The starting design is an 83-residue minibinder that lays its β-sheet and second helix against the addiction module toxin RelE from Bacteria candidate phyla.

Starting design: MKEYEKNDVTILYWEDKNGLLRIAVVKSDDGIIEGLAVVIPLDKDSPFGKRALSILEDRIQNPESLKNLVEEFDDLIDELEEV

Target, possibly one domain of the protein: MNFDTAHDFERDCKRLAKRYRSLEEDIGELKKVLALFPIGNGKHFATLVETDMVKIVKARLFCRYLKGSSLRVIYAYNEEAEHINFIELYFKGDQEMEDETRIKAYLKI

Predicted structure:
């Protein structure tokens, strides 16, 4: 599994890491699971968009310094390429839902 | 990372570099993933960490009960978030 990050995701990480010091480590542990099981179903994962080439997935991210799963990660999974691209990271207290414009830009729609 | 797989349930568990317990439970049905308990950082010596380990050990010894493991971990996670 190959992992990449969008520029806007990297900015999200830098901003949130000031408040959540373990953020980079918690993302790293999530990647270990995503490498084996890139798509989930249930209360911790949701497929937001599915095209012929990619699935846009929203996942919960657990952070050591937060109670529970207050962080959300949006990523694009391309099964044929074995590739995951992280698009957005946000704190649910700051943002009720993902930014659809980032998803549309990724899908070029 | 330790992996246990039986009856369409996969358990992944390990200690991270800070000594925190990380657990993921994946259930599938005919190759379709039905659930995944996201990796939660638990202190293995805490009441919740000990409870999570006890559930894992019991379900590994009793494979007929594995089908409910995802829901049990979801319930455990919900208890952590209530506080």
């Amino acid at each position: 599994m190959n992992f990449d990050t969008a520029h806007d995701f990297e900015r999200d990480c830098k901003r949130l890491a000031k408040r959540y010091r373990s953020l980079e480590e918690d993302i790293g542990e999530l990647k270990k699971v995503l490498a084996l099981f890139p798509i989930g179903n249930g209360k911790h994962f949701a497929t937001l968009v599915e095209t012929d080439m990619v699935k846009i997935v929203k996942a919960r991210l657990f952070c050591r310094y937060l109670k529970g799963s207050s962080l959300r990660v949006i990523y694009a999974y391309n099964e044929e390429a074995e590739h995951i691209n992280f698009i957005e990271l946000y704190f649910k207290g700051d943002q009720e839902m993902e930014d659809e414009t980032r998803i549309k830009a990724y899908l070029k729609i | 990372m330790k992996e246990y797989e039986k009856n369409d349930v996969t358990i992944l568990y390990w200690e991270d570099k800070n000594g925190l317990l990380r657990i993921a439970v994946v259930k599938s049905d005919d190759g379709i993933i039905e659930g995944l308990a996201v990796v939660i950082p638990l202190d293995k010596d805490s009441p919740f960490g000990k409870r999570a380990l006890s559930i894992l050990e019991d379900r590994i010894q009793n494979p007929e009960s594995l089908k409910n493991l995802v829901e049990e971990f979801d319930d455990l996670i919900d208890e952590l978030e209530e506080v």

The sheet covers a hydrophobic patch formed by target V33, L36, F37 and F45. On one side, binder K17 and R22 pair with the acidic target residues E25 and D26. On the other, the binder's second helix meets target loops carrying K43, H44, F62 and S69. Every statement about binding comes from a prediction, so structures and outcomes alike are computed rather than measured.

## Mutant 1

What does L80I+V83Q do at the end of the binder's second helix and in its tail?

Result: Predicted affinity increases, and this mutant becomes the running best. V83 only grazes target K67, whereas Q83 makes a backbone hydrogen bond to it. Position 80 shifts its faint contact from target K67 to G68, and binder I33 gains target G40. The new bond may secure the tail, but neither swap is tested alone.

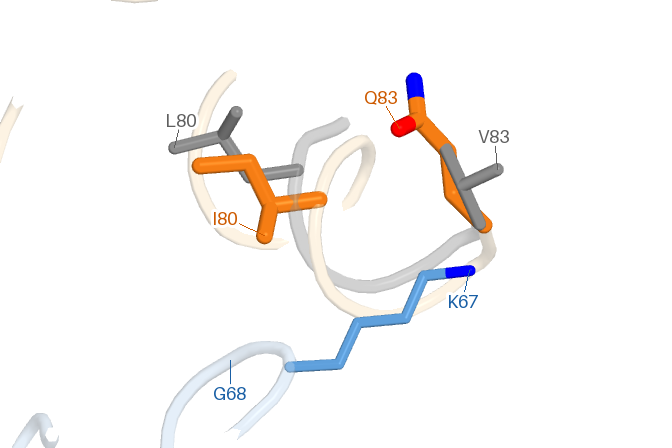
L80I+V83Q beside target K67 and G68, with old side chains gray, new ones orange and target residues blue. These views use one predicted model apiece and draw its polar contacts as dashes; the discussion ignores those that don't recur across predictions.

## Mutant 2

What happens when V38G removes a side chain from the binder's fourth strand?

Result: Predicted affinity is about the same, and the running best stays. Valine's packing against target H44 and F62 gives way to a backbone hydrogen bond to H44, while binder L12 reaches target V33. These gains may offset the loss.

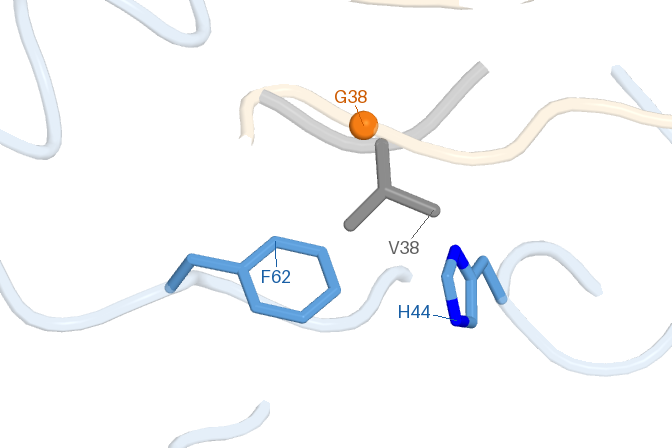
V38G with target H44 and F62.

## Mutant 3

How does W14Y+Q83D, in the second strand and tail, fare?

Result: The pair is predicted to destabilize the complex greatly. Tyrosine keeps the hydrogen bond to target E29 but lacks tryptophan's packing against K32 and V33. D83 loses the bond to target K67, and binder D16 and I33 each shed a contact. The smaller ring plausibly covers the target helix less well, though the tail may share the blame.

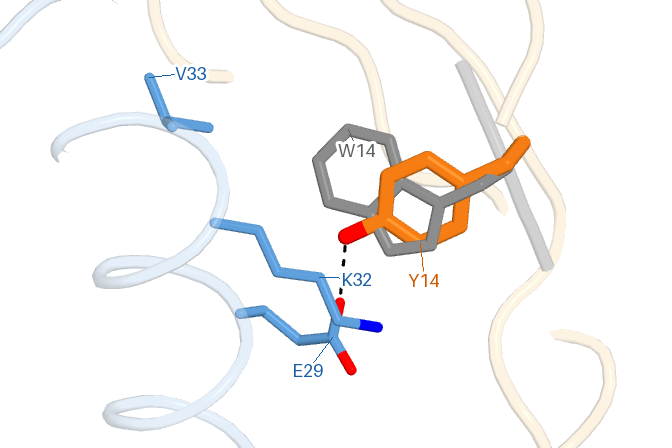
W14Y with target E29, K32 and V33.

## Mutant 4

What comes of E34K+V38L, both in the fourth strand?

Result: Predicted stability hardly moves, and neither swap is kept. Leucine reaches target V33 and F45 and retains F62, but gives up H44, so packing is partly traded. Binder position 34 only brushes target N41 with either charge.

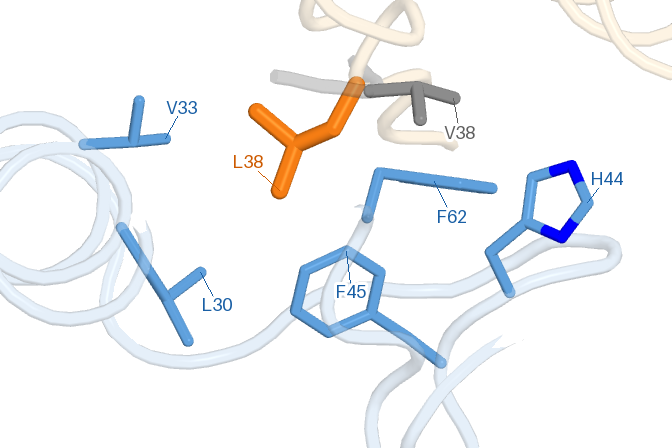
V38L among target L30, V33, H44, F45 and F62.

## Mutant 5

What if N18Y+D74W puts aromatic rings in a binder loop and the second helix?

Result: Predicted affinity decreases. N18 hydrogen-bonds to target E25, and D74 to target H44. The new rings rest against those same partners without the bonds, and Y18 also touches target R64. Packing seems a poor substitute for polar pairing at one or both sites.

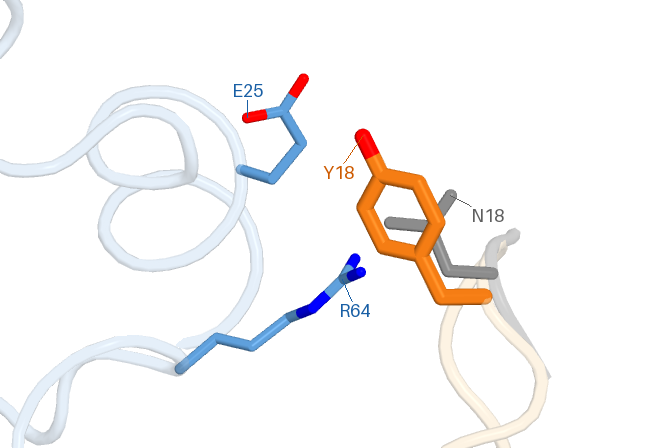
N18Y with target E25 and R64.

## Mutant 6

How does the complex respond to W14M+D78Q, in the second strand and second helix?

Result: Predicted affinity decreases sharply, and the mutant cannot be placed reliably on the target. Methionine lacks the ring with which W14 bonds to target E29 and covers K32 and V33. Glutamine lacks the charge behind D78's salt bridge to target K43. Either loss could matter, but the new contacts are unknown.

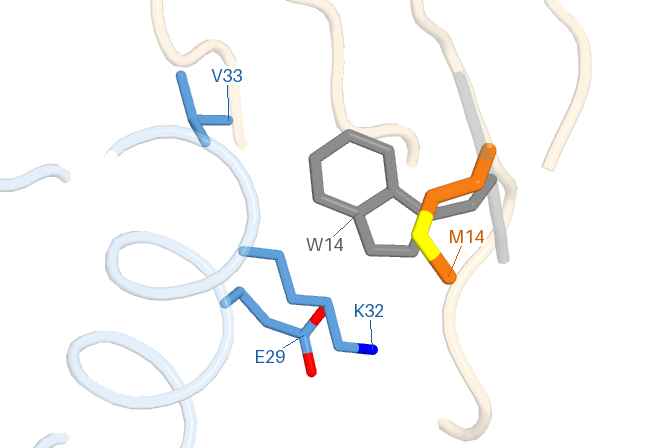
W14M laid onto the earlier design's pose, with target E29, K32 and V33.

## Mutant 7

What follows when I33Q+V39K makes the fourth strand more polar?

Result: Strong destabilization is predicted, with no trustworthy binding arrangement. In the running best, I33 sits against target F37 and G40, and V39 against target E29 and V33. Burying an amide or a charge there probably costs favorable interactions with water, even with an acid nearby.

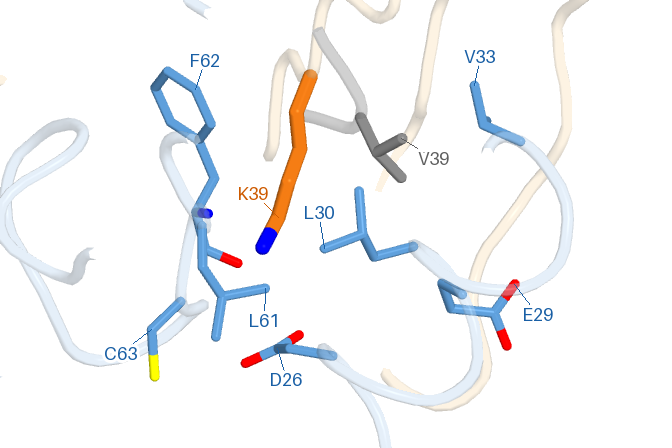
V39K laid onto the earlier design's pose, with target D26, E29, L30, V33, L61, F62 and C63.

## Mutant 8

What does I40G do in the loop after the fourth strand?

Result: It is predicted to stabilize the complex and joins the running best. I40 has no consistent target contact in the preceding design, and glycine only skims target F62. Elsewhere, binder D74 rearranges to make backbone hydrogen bonds with target K43 and H44, while binder L12 and I33 each lose a contact. Glycine's flexibility may let the binder settle differently, but its own contacts do not explain the gain.

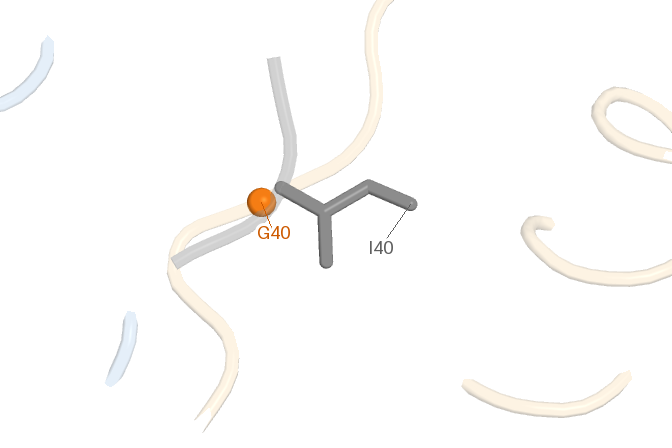
I40G, with no target residue close enough to draw.

## Mutant 9

Where does M1F+W14R, at the N-terminus and in the second strand, lead?

Result: Predicted affinity decreases. R14 forms a salt bridge with target E29, but loses tryptophan's packing on V33 and sits near the positive K32. Binder F1 packs against target K32 and V33, where M1 made only glancing contacts. Charge repulsion may outweigh the gains, as may a lost backbone bond between binder L36 and target N41.

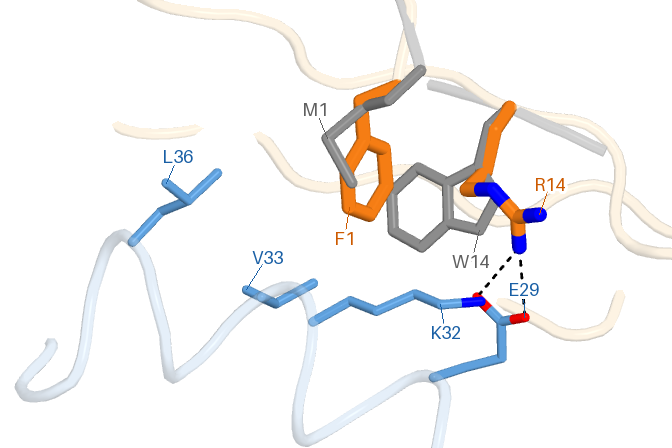
M1F+W14R with target E29, K32, V33 and L36.

## Mutant 10

What happens when V26A+V38Y shrinks a third-strand side chain and enlarges a fourth-strand one?

Result: Predicted affinity increases, and both swaps enter the running best. A26 still touches target F37. V38 now contacts just target F45, whereas Y38 also reaches L30 and V33. Binder L12 and L36 gain hydrophobic contacts too. The ring plausibly fills the patch better, although its contribution cannot be separated from alanine's.

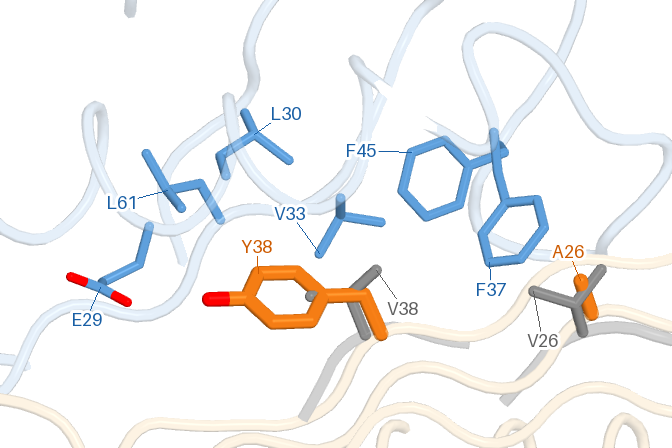
V26A+V38Y among target E29, L30, V33, F37, F45 and L61.

## Mutant 11

What is the effect of R22Y+I77Y, in the third strand and second helix?

Result: A large decrease in affinity is predicted. Y77 keeps isoleucine's contacts with target H44 and F62 and adds R60 and S69. Y22 hydrogen-bonds to target R64 but forfeits the salt bridge to D26, and binder D16, K17 and N18 lose contacts with target E29 and E25. The added packing apparently cannot make up for the disruption at this acidic patch.

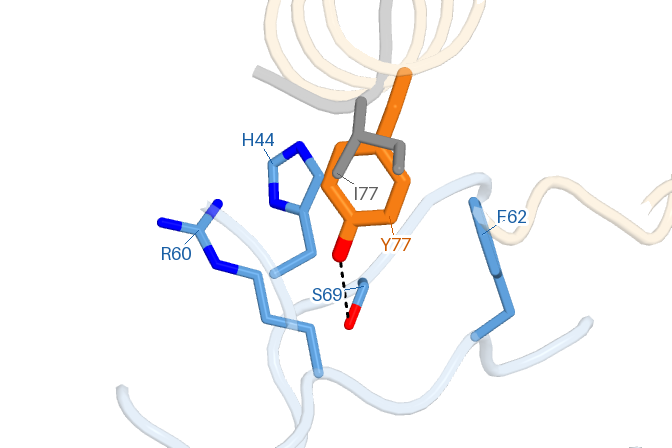
I77Y with target H44, R60, F62 and S69.

## Mutant 12

How does E34F+D78S, in the fourth strand and second helix, compare?

Result: It is predicted to destabilize the complex. D78 bridges to target K43 and R60 and hydrogen-bonds to H44, while the short, neutral serine scarcely reaches K43 or H44. That loss probably outweighs F34's backbone bond to target N41 and a new bridge from binder D75 to target K43.

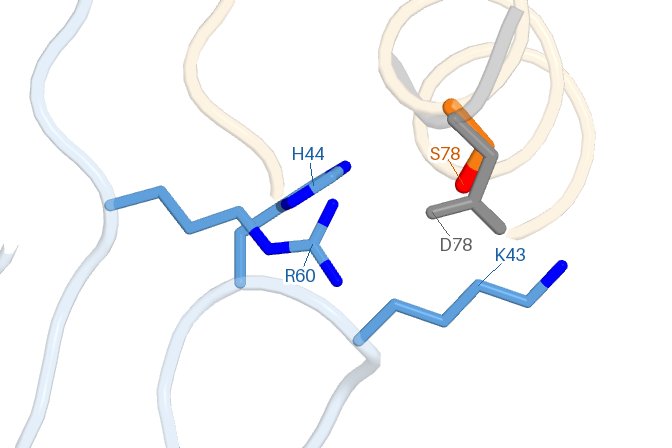
D78S with target K43, H44 and R60.

## Mutant 13

What if K17E+E81R reverses charges in a loop and the second helix?

Result: Predicted affinity decreases steeply. E17 loses lysine's salt bridge to target E25. E81's bridges to target R60 and R72 and its hydrogen bond to S70 also vanish, leaving R81 beside positive charges. Both swaps put like charges together, which likely explains the drop, though their shares are unknown.

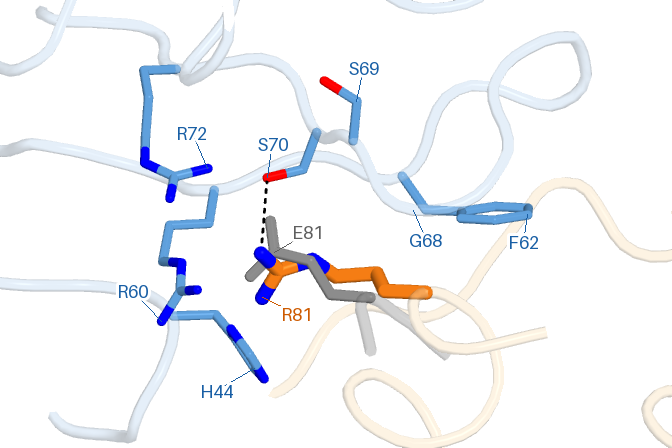
E81R among target H44, R60, F62, G68, S69, S70 and R72.

## Mutant 14

What does R22Y do alone in the third strand?

Result: The swap is predicted to destabilize the complex. Tyrosine still lies against target E29 but cannot form a salt bridge with D26, and binder D16, K17 and N18 again lose contacts. R22 therefore appears to help hold this edge in place. The drop is smaller than with R22Y+I77Y, suggesting that I77Y adds a cost in that pair despite its extra contacts.

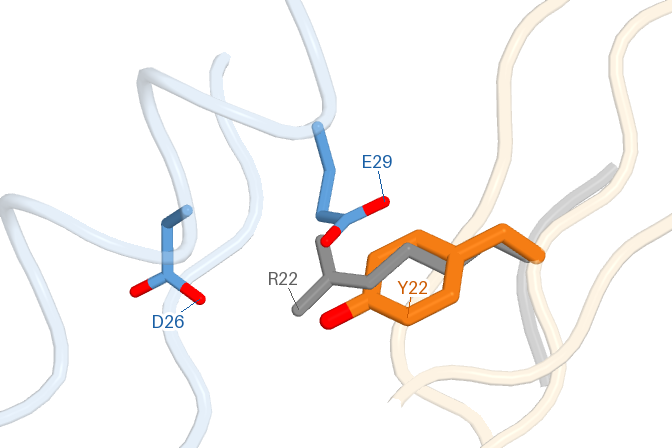
R22Y with target D26 and E29.

## Mutant 15

How does R51K, in the binder's first helix, turn out?

Result: Predicted affinity is essentially unchanged, and R51 stays. Neither side chain holds a lasting contact with the target, and the positive charge is conserved.

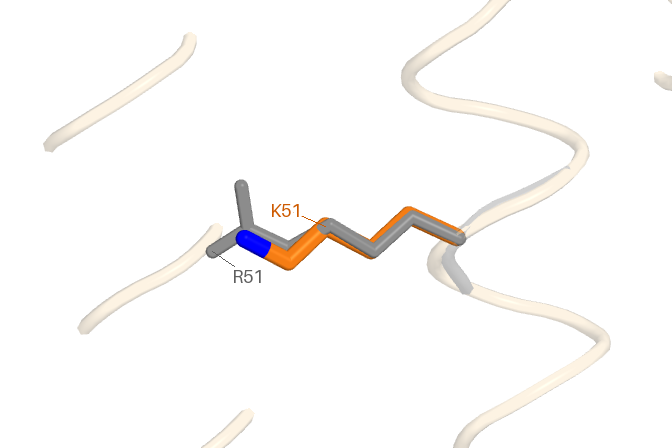
R51K, with no target residue near enough to show.

## Mutant 16

What comes of L20D+E34P, in the third and fourth strands?

Result: The complex is predicted to be about as stable as before, so the running best stands. D20 replaces leucine's packing against target R64 with a salt bridge, and P34 gains a backbone bond to target N41. Meanwhile binder I33 moves from target F37 to I39 and G40, and binder D74 loses a backbone bond to target H44. The trades seem to cancel.

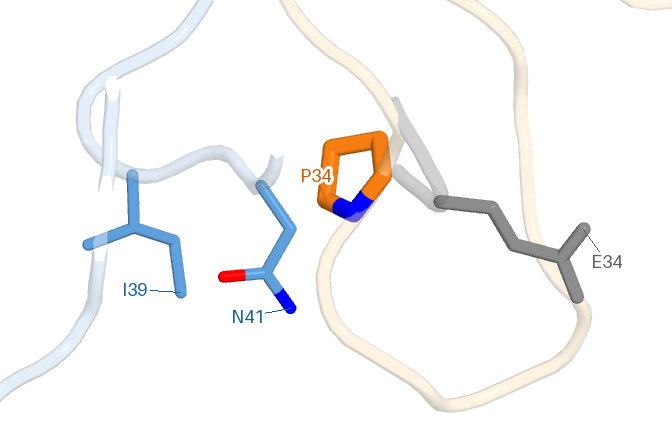
E34P with target I39 and N41.

## The overall best and what the target favors

The best design is mutant 10, which carries V26A+V38Y+I40G+L80I+V83Q and has much higher predicted affinity than the start.

Final sequence: MKEYEKNDVTILYWEDKNGLLRIAVAKSDDGIIEGLAYVGPLDKDSPFGKRALSILEDRIQNPESLKNLVEEFDDLIDEIEEQ

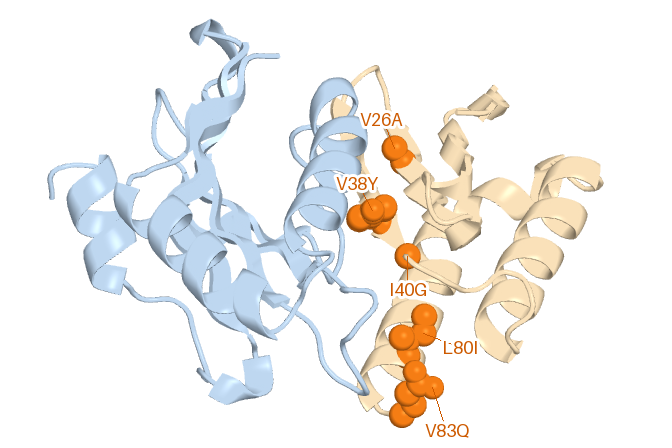
The final complex, with the target pale blue, the binder pale orange and side chains that differ from the start as orange spheres.

The predictions favor a hydrophobic sheet face over target L30, V33, F37 and F45, supplied by binder L12, A24, I33 and L36, together with the A26 and Y38 pair. Binder W14 combines a broad ring with a hydrogen bond to target E29. Every mutant replacing it fares worse, though each carries a second swap. Glycine is preferred to isoleucine at binder position 40.

Around this center, the predictions favor complementary charges. Binder K17 and R22 face target E25 and D26, while binder D78 and E81 face target K43, R60 and R72. Binder N18 and D74 add hydrogen bonds, and I77 and I80 cover target F62. The predictions argue against putting polar side chains at binder 33 and 39 together, neutralizing or reversing the paired charges, and trading polar bonds for aromatic bulk.